A minibinder against methionine sulfoxide reductase MsrA

The target, peptide methionine sulfoxide reductase MsrA from a Chloroflexota bacterium: MIKTTLFAGGCFWGMEASFQQVPGVVATQVGYAGGITENPTYREVCCGETGHAETVQVTYDTDQISYQELLKAFFTSHDPTTADPNGCDFGSQYRSIVFYNDDEERKIARRMISRLTRTQEIGCIICTELTPTAVFYPAEDYHQQYYQRHGLLSDSD

The starting binder, 63 residues long: QLPVRAEPVPPRRPGSRRRVMVEGDFRRERGRLVFAAMVVPADVKNPERRFIRLARRVLRLQQ

Predicted starting complex, target first:
Amino acid sequence: MIKTTLFAGGCFWGMEASFQQVPGVVATQVGYAGGITENPTYREVCCGETGHAETVQVTYDTDQISYQELLKAFFTSHDPTTADPNGCDFGSQYRSIVFYNDDEERKIARRMISRLTRTQEIGCIICTELTPTAVFYPAEDYHQQYYQRHGLLSDSD
Amino acid sequence: QLPVRAEPVPPRRPGSRRRVMVEGDFRRERGRLVFAAMVVPADVKNPERRFIRLARRVLRLQQ
């Protein structure tokens, strides 16, 4: 079965590249989600008034990769933990988000966050939002498969 | 404040402080929920209350 899910976790160029290298991921697209404006441009998102995060839409084959395995790839693609004494910056375009499509995905993501937390230092928190899916706005064509187009994927050799 | 759950977890290294993981949901603006989890020392007086206070600060929620 082919399914699609949204993730945010830093610059979407690098996060897309990470997912492109995961067996069972069949397509990726970068864009914006989680904010309050419609059809944002990259410049508008960078100005910080849209509330959108840089987001990757991941399309995967459930016969090749589970949602749990996809989440593991997500959490290894960036560091969502905070050492910042000012806490999590949930206003950032680079913030960490899991956009769940149903209660099963929510439960799996919650368990993954709990598992990761057990190994953290005392007082550390994983600054990943766990929120219902949102409207995904594809980014400009220039942003799509950016690392691949510029020969930056290690496996592209 | 919504309920939180605590469970003991192994020390990170031999001889380090005993630890409890606490987790729960917190209300944000517009009725949204955010899930948080944190490891705290097991020997604090009220680990759940400490978690709630620290998590609210880190998540930038009003007291």

The site on the target comprises a helical face from Arg110 to Thr119, the loop from Gln120 to Ile125, the strand from Ile126 to Leu130, and a neighbouring patch around Cys88 and Phe90. The binder presents a three-stranded sheet and a helix to this surface. All structures and effects described here come from computational prediction and may not reflect real binding.

Each mutant is compared with the template, meaning the best design so far. Replacements are always in the binder.

Checked in silico, p.Ala37Lys looks like a large downgrade. Ala37, on the binder's third strand, rests against Thr117 of the target helix, and with lysine there the complex has no reliable predicted arrangement. A long, charged side chain probably cannot fit where a methyl group sat.

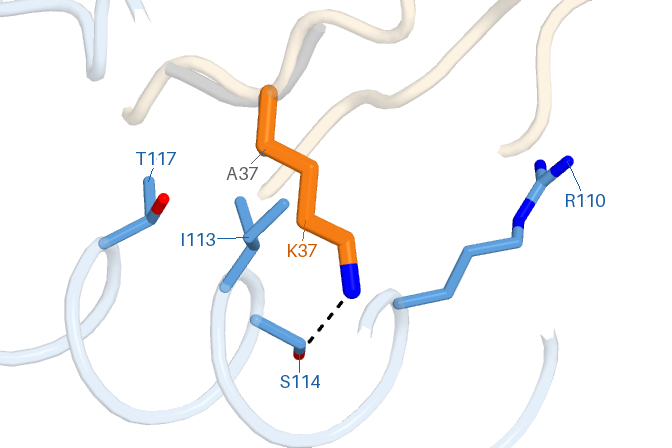
The p.Ala37Lys replacement near target Arg110, Ile113, Ser114 and Thr117, with the old side chain gray, the new one orange and the target's residues blue. Dashes in these pictures mark polar contacts in a single prediction; a bond that most other predictions lack is treated as absent in the text.

Should p.Ala36Glu be made, recognition of the target is expected to deteriorate sharply. Ala36, on the same strand, only grazes target Ile125, and the mutant cannot be placed with confidence. A carboxylate beside that hydrophobic side chain may lose water without gaining a partner.

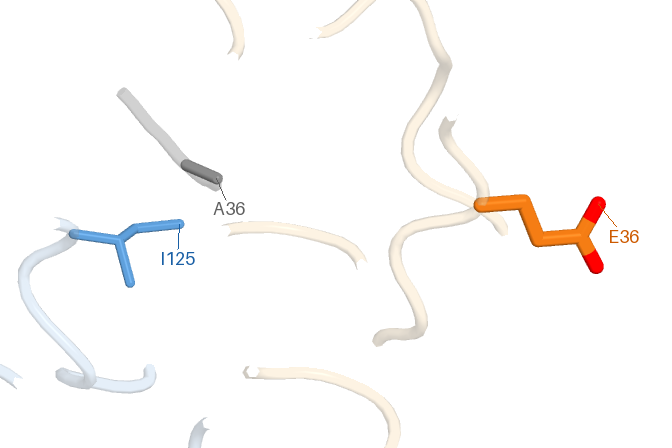
The p.Ala36Glu mutant laid onto the template's pose, beside target Ile125.

For the binder in complex with the target, p.Phe35Leu is predicted to be a strongly affinity-reducing change. Phe35 reaches from the third strand to target Arg110 and Ile113, whereas leucine yields no dependable docking. Hydrophobicity alone seems insufficient, and the ring's broad face may be needed to cover this part of the helix.

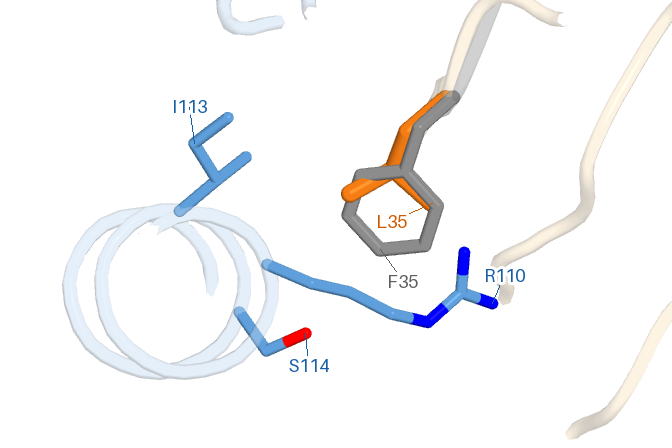
The p.Phe35Leu replacement with target Arg110, Ile113 and Ser114.

For the mutant combining p.Leu33Tyr and p.Arg60Leu, the computed affinity declines. Leu33, on the third strand, brushes target Leu130, while Arg60, just past the binder's helix, hydrogen-bonds to the backbone of target Asn86 and Cys88. The mutant's position is uncertain. Leucine lacks arginine's side-chain donors and tyrosine adds bulk, but their effects cannot be separated.

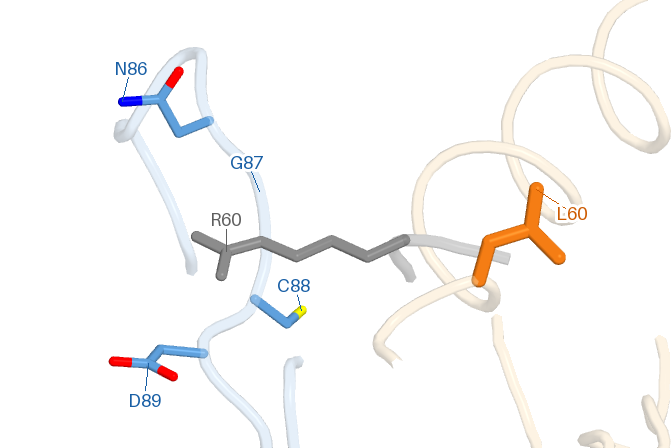
The p.Arg60Leu replacement laid onto the template's pose, near target Asn86, Gly87, Cys88 and Asp89.

With p.Met38Phe on the binder, modelled affinity decreases relative to the template. Met38, also on the third strand, lies against target Gly123 and Ile125, and phenylalanine leaves the binding mode unresolved. Flexible methionine can presumably follow the contour of this loop better than a rigid ring can.

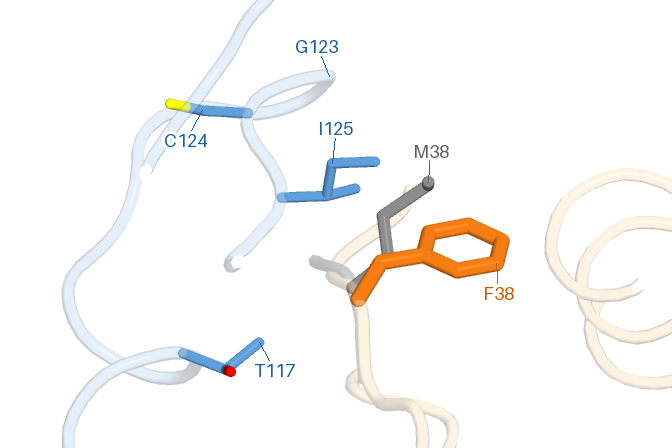
The p.Met38Phe replacement with target Thr117, Gly123, Cys124 and Ile125.

The p.Glu23Gln replacement reduces predicted affinity for the target. Glu23, on the second strand, hydrogen-bonds to target Ser114, and glutamine does too, so the contacts do not explain the loss. The negative charge may matter, with target Arg110 nearby.

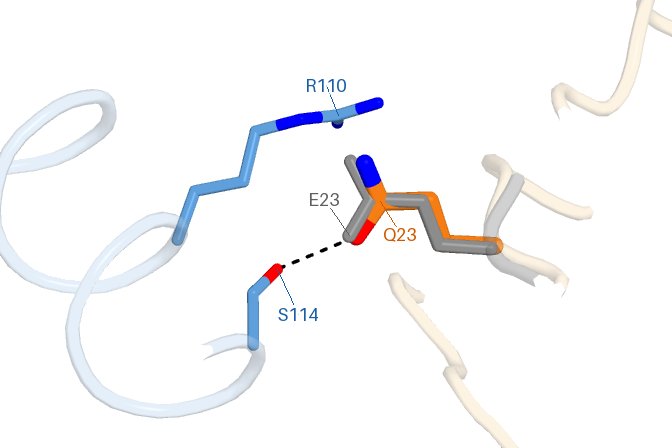
The p.Glu23Gln replacement beside target Arg110 and Ser114.

Tested in silico, p.Val39Leu looks like an upgrade. Both residues sit on the third strand against target Thr117, Arg118 and Ile122, with a main-chain hydrogen bond to Gly123. Leucine's extra reach plausibly fills this corner between helix and loop more snugly, even though binder Val9 and Arg19 loosen their hold on target Arg118. Leu39 enters the template.

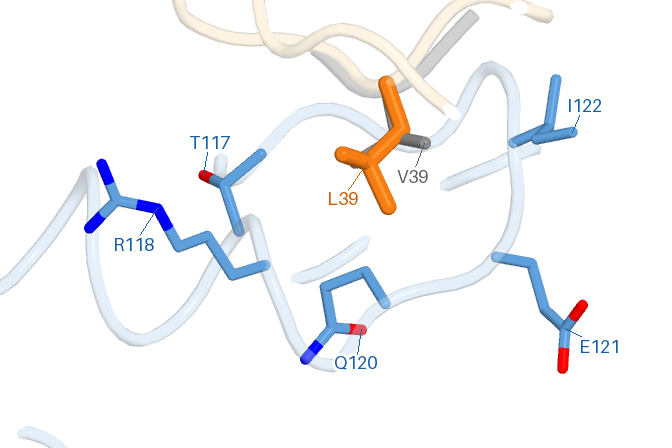
The p.Val39Leu replacement among target Thr117, Arg118, Gln120, Glu121 and Ile122.

Should p.Ala37Val and p.Leu39Ile be made together, recognition is predicted to deteriorate greatly. Ala37 and Leu39 both contact target Thr117, and the double mutant finds no convincing placement. Each new side chain branches at the beta carbon and could crowd the target helix, although either might be responsible.

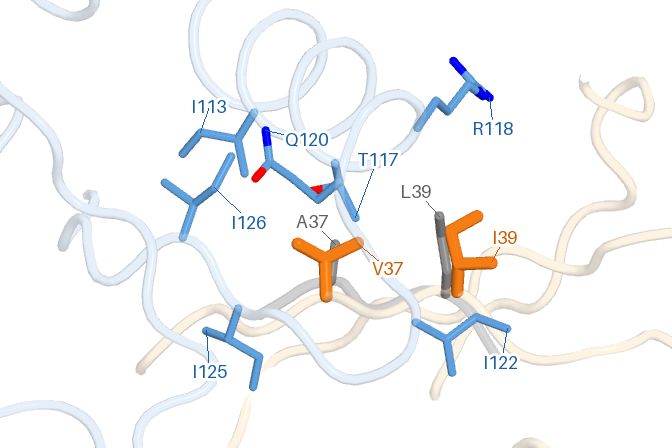
The p.Leu39Ile and p.Ala37Val replacements laid onto the template's pose, near target Ile113, Thr117, Arg118 and Ile122.

In the modelled complex, p.Glu23Asp with p.Ala55Arg is a strongly affinity-reducing change. The shorter aspartate gives up the hydrogen bond to target Ser114 and only skims it and Arg110. In the binder's helix, Ala55 lightly touches target Ile125, while arginine finds no stable partner. Binder Glu7 also loses its salt bridge to target Arg118. Val9 and Arg19 regain their Arg118 contacts and binder Arg30 meets target Ile36, apparently without compensating. Neither replacement can be blamed alone.

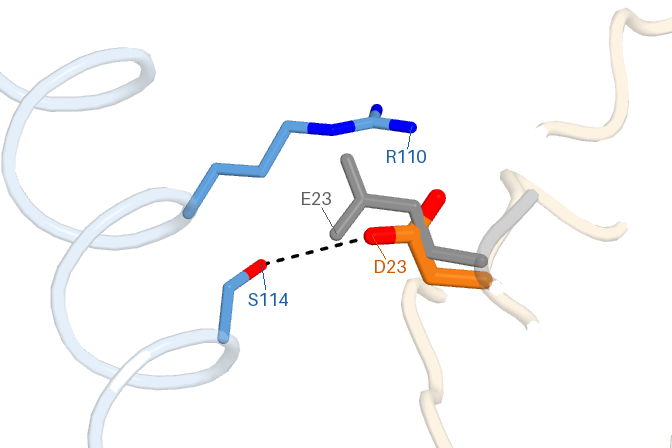
The p.Glu23Asp replacement beside target Arg110 and Ser114.

For the p.Arg60Val mutant, predicted affinity declines steeply. Valine has no side-chain donor to take over Arg60's hydrogen bonds to the backbone of target Asn86 and Cys88, and no trustworthy complex emerges. This single replacement suggests that losing the arginine could also have hurt the earlier mutant carrying Leu60.

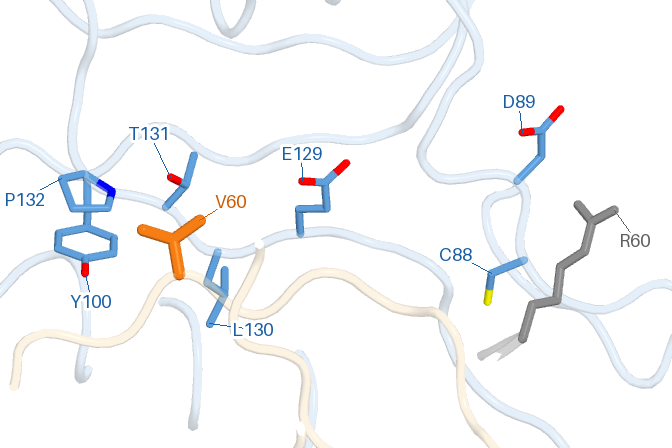
The p.Arg60Val mutant laid onto the template's pose, with target Cys88, Asp89, Tyr100 and Glu129 to Pro132.

With p.Gln62Met on the binder, computed affinity falls far below the template's. Gln62, in the C-terminal tail, has no persistent contact with the target, yet the methionine mutant cannot be docked with any certainty. The contacts offer no explanation.

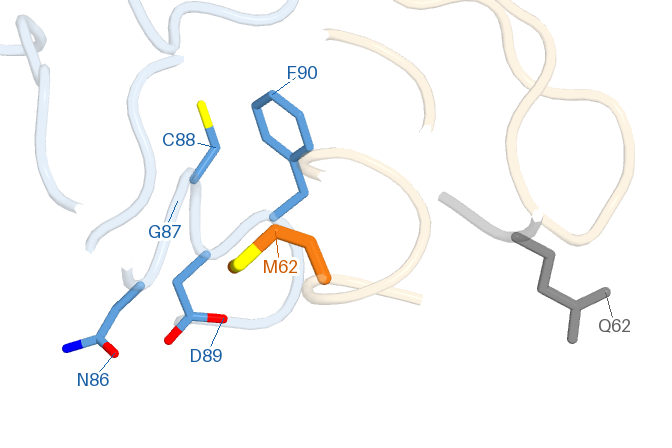
The p.Gln62Met mutant laid onto the template's pose, near target Asn86 to Phe90.

The p.Leu54Gln replacement enhances predicted affinity for the target. Leu54, in the binder's helix, makes no lasting target contact, but glutamine hydrogen-bonds to the backbone of target Gly123. Binder Arg60 also settles against target Asn86. An amide suits an accessible stretch of main chain, and this added link probably accounts for the gain. Gln54 joins Leu39 in the template.

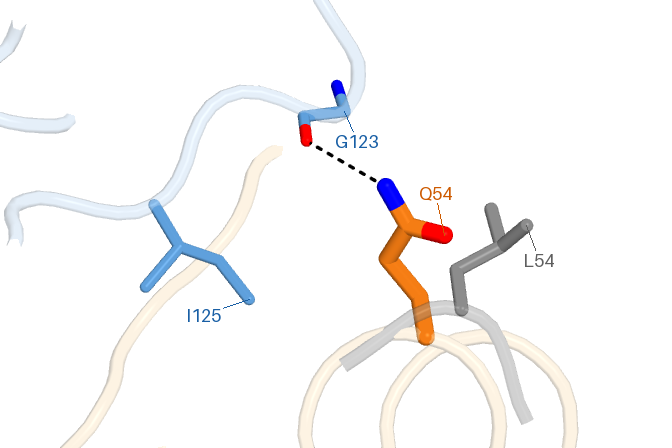
The p.Leu54Gln replacement with target Gly123 and Ile125.

Checked in silico, p.Arg17Lys with p.Gln54Phe looks like a major downgrade. Arg17, in a binder loop, leans on target Ile122, a contact lysine does not sustain. Phe54 trades the Gly123 hydrogen bond for packing against target Ile125. Around that isoleucine, binder Met38 loses contact as Ala36 gains it, and Arg60 no longer rests on target Asn86. The result fits a polar preference at position 54, though Lys17 may contribute.

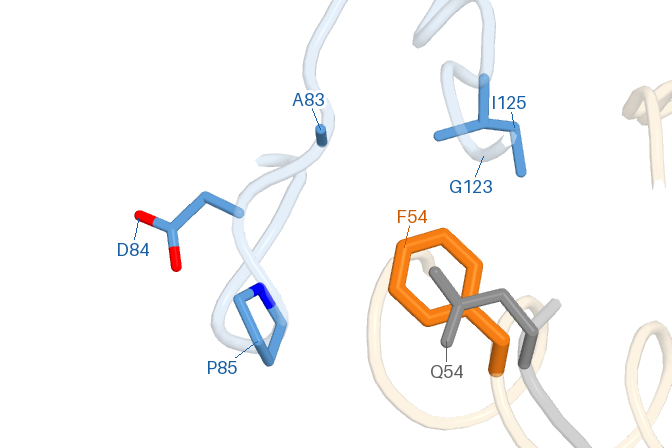
The p.Gln54Phe replacement with target Ala83, Asp84, Pro85, Gly123 and Ile125.

Should p.Val9Thr be made, recognition is expected to deteriorate severely. Val9, in a binder loop, by now only grazes target Arg118, yet threonine leaves the complex poorly defined. So light a contact does not explain so large an effect.

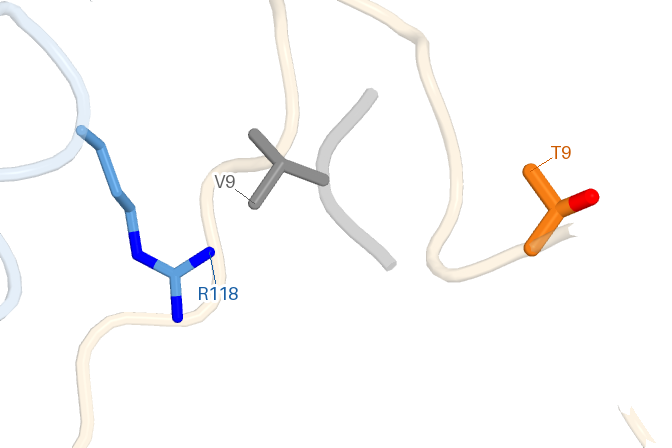
The p.Val9Thr mutant laid onto the template's pose, beside target Arg118.

For the bound binder, p.Val58Thr is computed to be a strongly affinity-reducing change. Val58, near the end of the binder's helix, rests on target Ile125 and makes a main-chain hydrogen bond with Cys88. The threonine mutant has no credible docking. As the two side chains are nearly the same shape, the likely cost is a hydroxyl in nonpolar surroundings.

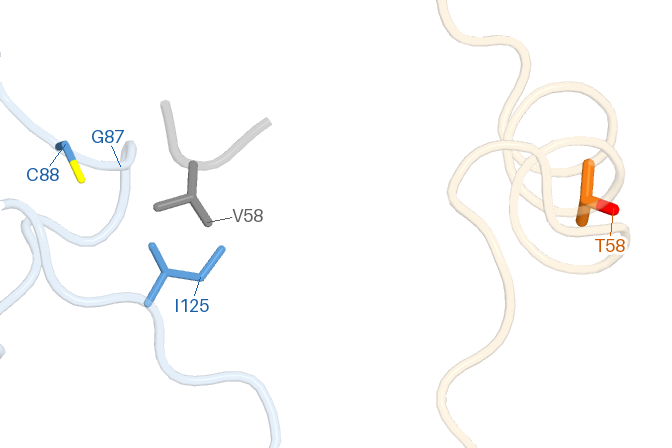
The p.Val58Thr mutant laid onto the template's pose, with target Gly87, Cys88 and Ile125.

For the p.Ala55Ile mutant, modelled affinity declines sharply. Isoleucine turns alanine's light touch on target Ile125 into real packing, and binder Arg30, Arg57 and Val58 gain contacts with target Ile36, Pro85 and Cys88 respectively. However, the salt bridge from binder Glu7 to target Arg118 goes, as does Arg60's packing against Asn86. The Arg55 mutant lost the same salt bridge, which suggests that bulk here shifts the whole binder.

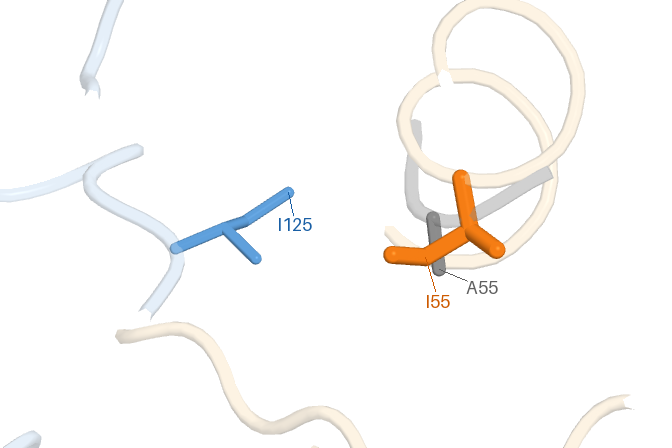
The p.Ala55Ile replacement beside target Ile125.

With p.Met21Leu and p.Ala37Ser on the binder, predicted affinity increases relative to the template. On the second strand, Met21 spans target Ser114, Thr117 and Arg118, while leucine retains only Thr117. Ser37 keeps alanine's packing against Thr117, adds a hydrogen bond to it, and pairs through its main chain with target Ile126. Serine may be small enough to fit where lysine and perhaps valine were not, though the credit cannot be divided between the replacements.

The surroundings shift too. Binder Arg30 meets target Ile36, Arg28 loses its salt bridge to target Glu129, and Val58 gives up its Cys88 hydrogen bond and Ile125 contact. Binder Arg5 and Arg32 approach the like charges of target Arg118 and Arg95. Both replacements enter the template.

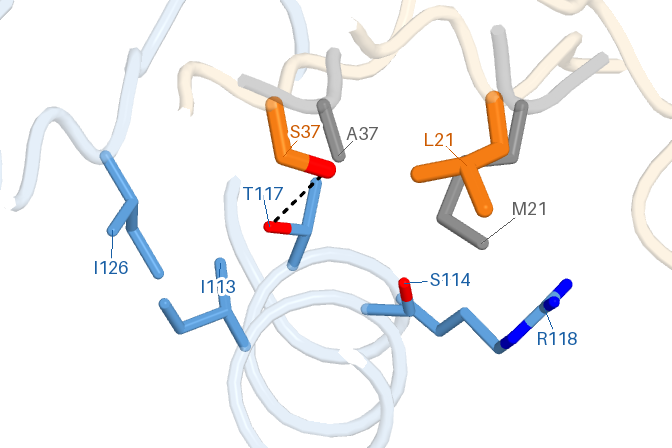
The p.Ala37Ser and p.Met21Leu replacements with target Ile113, Ser114, Thr117, Arg118 and Ile126.

The p.Met38Ile replacement greatly reduces predicted affinity for the target. Isoleucine keeps methionine's contact with target Gly123 but loses Ile125, which binder Val58 picks up. Further along the strand, binder Leu33 loses its main-chain hydrogen bond to target Leu130, and Arg32 and Arg30 lose their packing against Glu129 and Ile36. Together with the phenylalanine result, this suggests that position 38 needs a long, unbranched, flexible side chain.

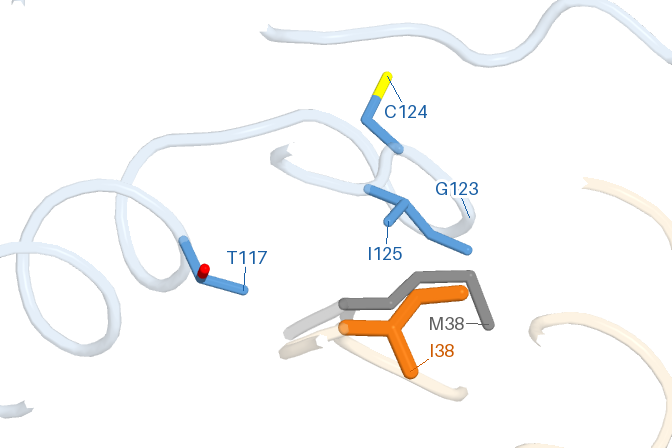
The p.Met38Ile replacement with target Thr117, Gly123, Cys124 and Ile125.

The best design carries p.Met21Leu, p.Ala37Ser, p.Val39Leu and p.Leu54Gln. It has a confidently modelled interface and is predicted to bind far better than the starting binder.

Its sequence is: QLPVRAEPVPPRRPGSRRRVLVEGDFRRERGRLVFASMLVPADVKNPERRFIRQARRVLRLQQ

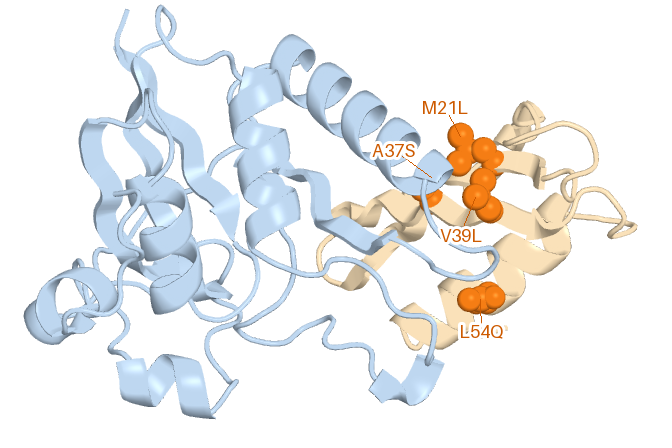
The whole final complex, with the target pale blue, the binder pale orange and the side chains that differ from the start as orange spheres.

The predictions favor a binder whose third strand carries the interface, pairing through the main chain of residues 33, 35, 37 and 39 with target Leu130, Thr128, Ile126 and Gly123. Facing the target helix, they favor an aromatic ring at 35, a small residue at 37 and leucine at 39, with Ser37 and Leu21 supported only as a pair. Around target Gly123 and Ile125, they favor alanine at 36 and 55, flexible methionine at 38 and a hydrogen-bonding glutamine at 54, with nonpolar valine nearby at 58. Acidic residues suit the target helix, where binder Glu7 meets Arg118, Glu23 meets Ser114 and Asp25 meets Arg110.

The predictions disfavor bulk at 37 or 55, a negative charge at 36, a ring or beta branch at 38, a hydroxyl at 58 and loss of the charge at 23. They also favor keeping Val9, Arg60 and Gln62, although none is a steady contact in the final model.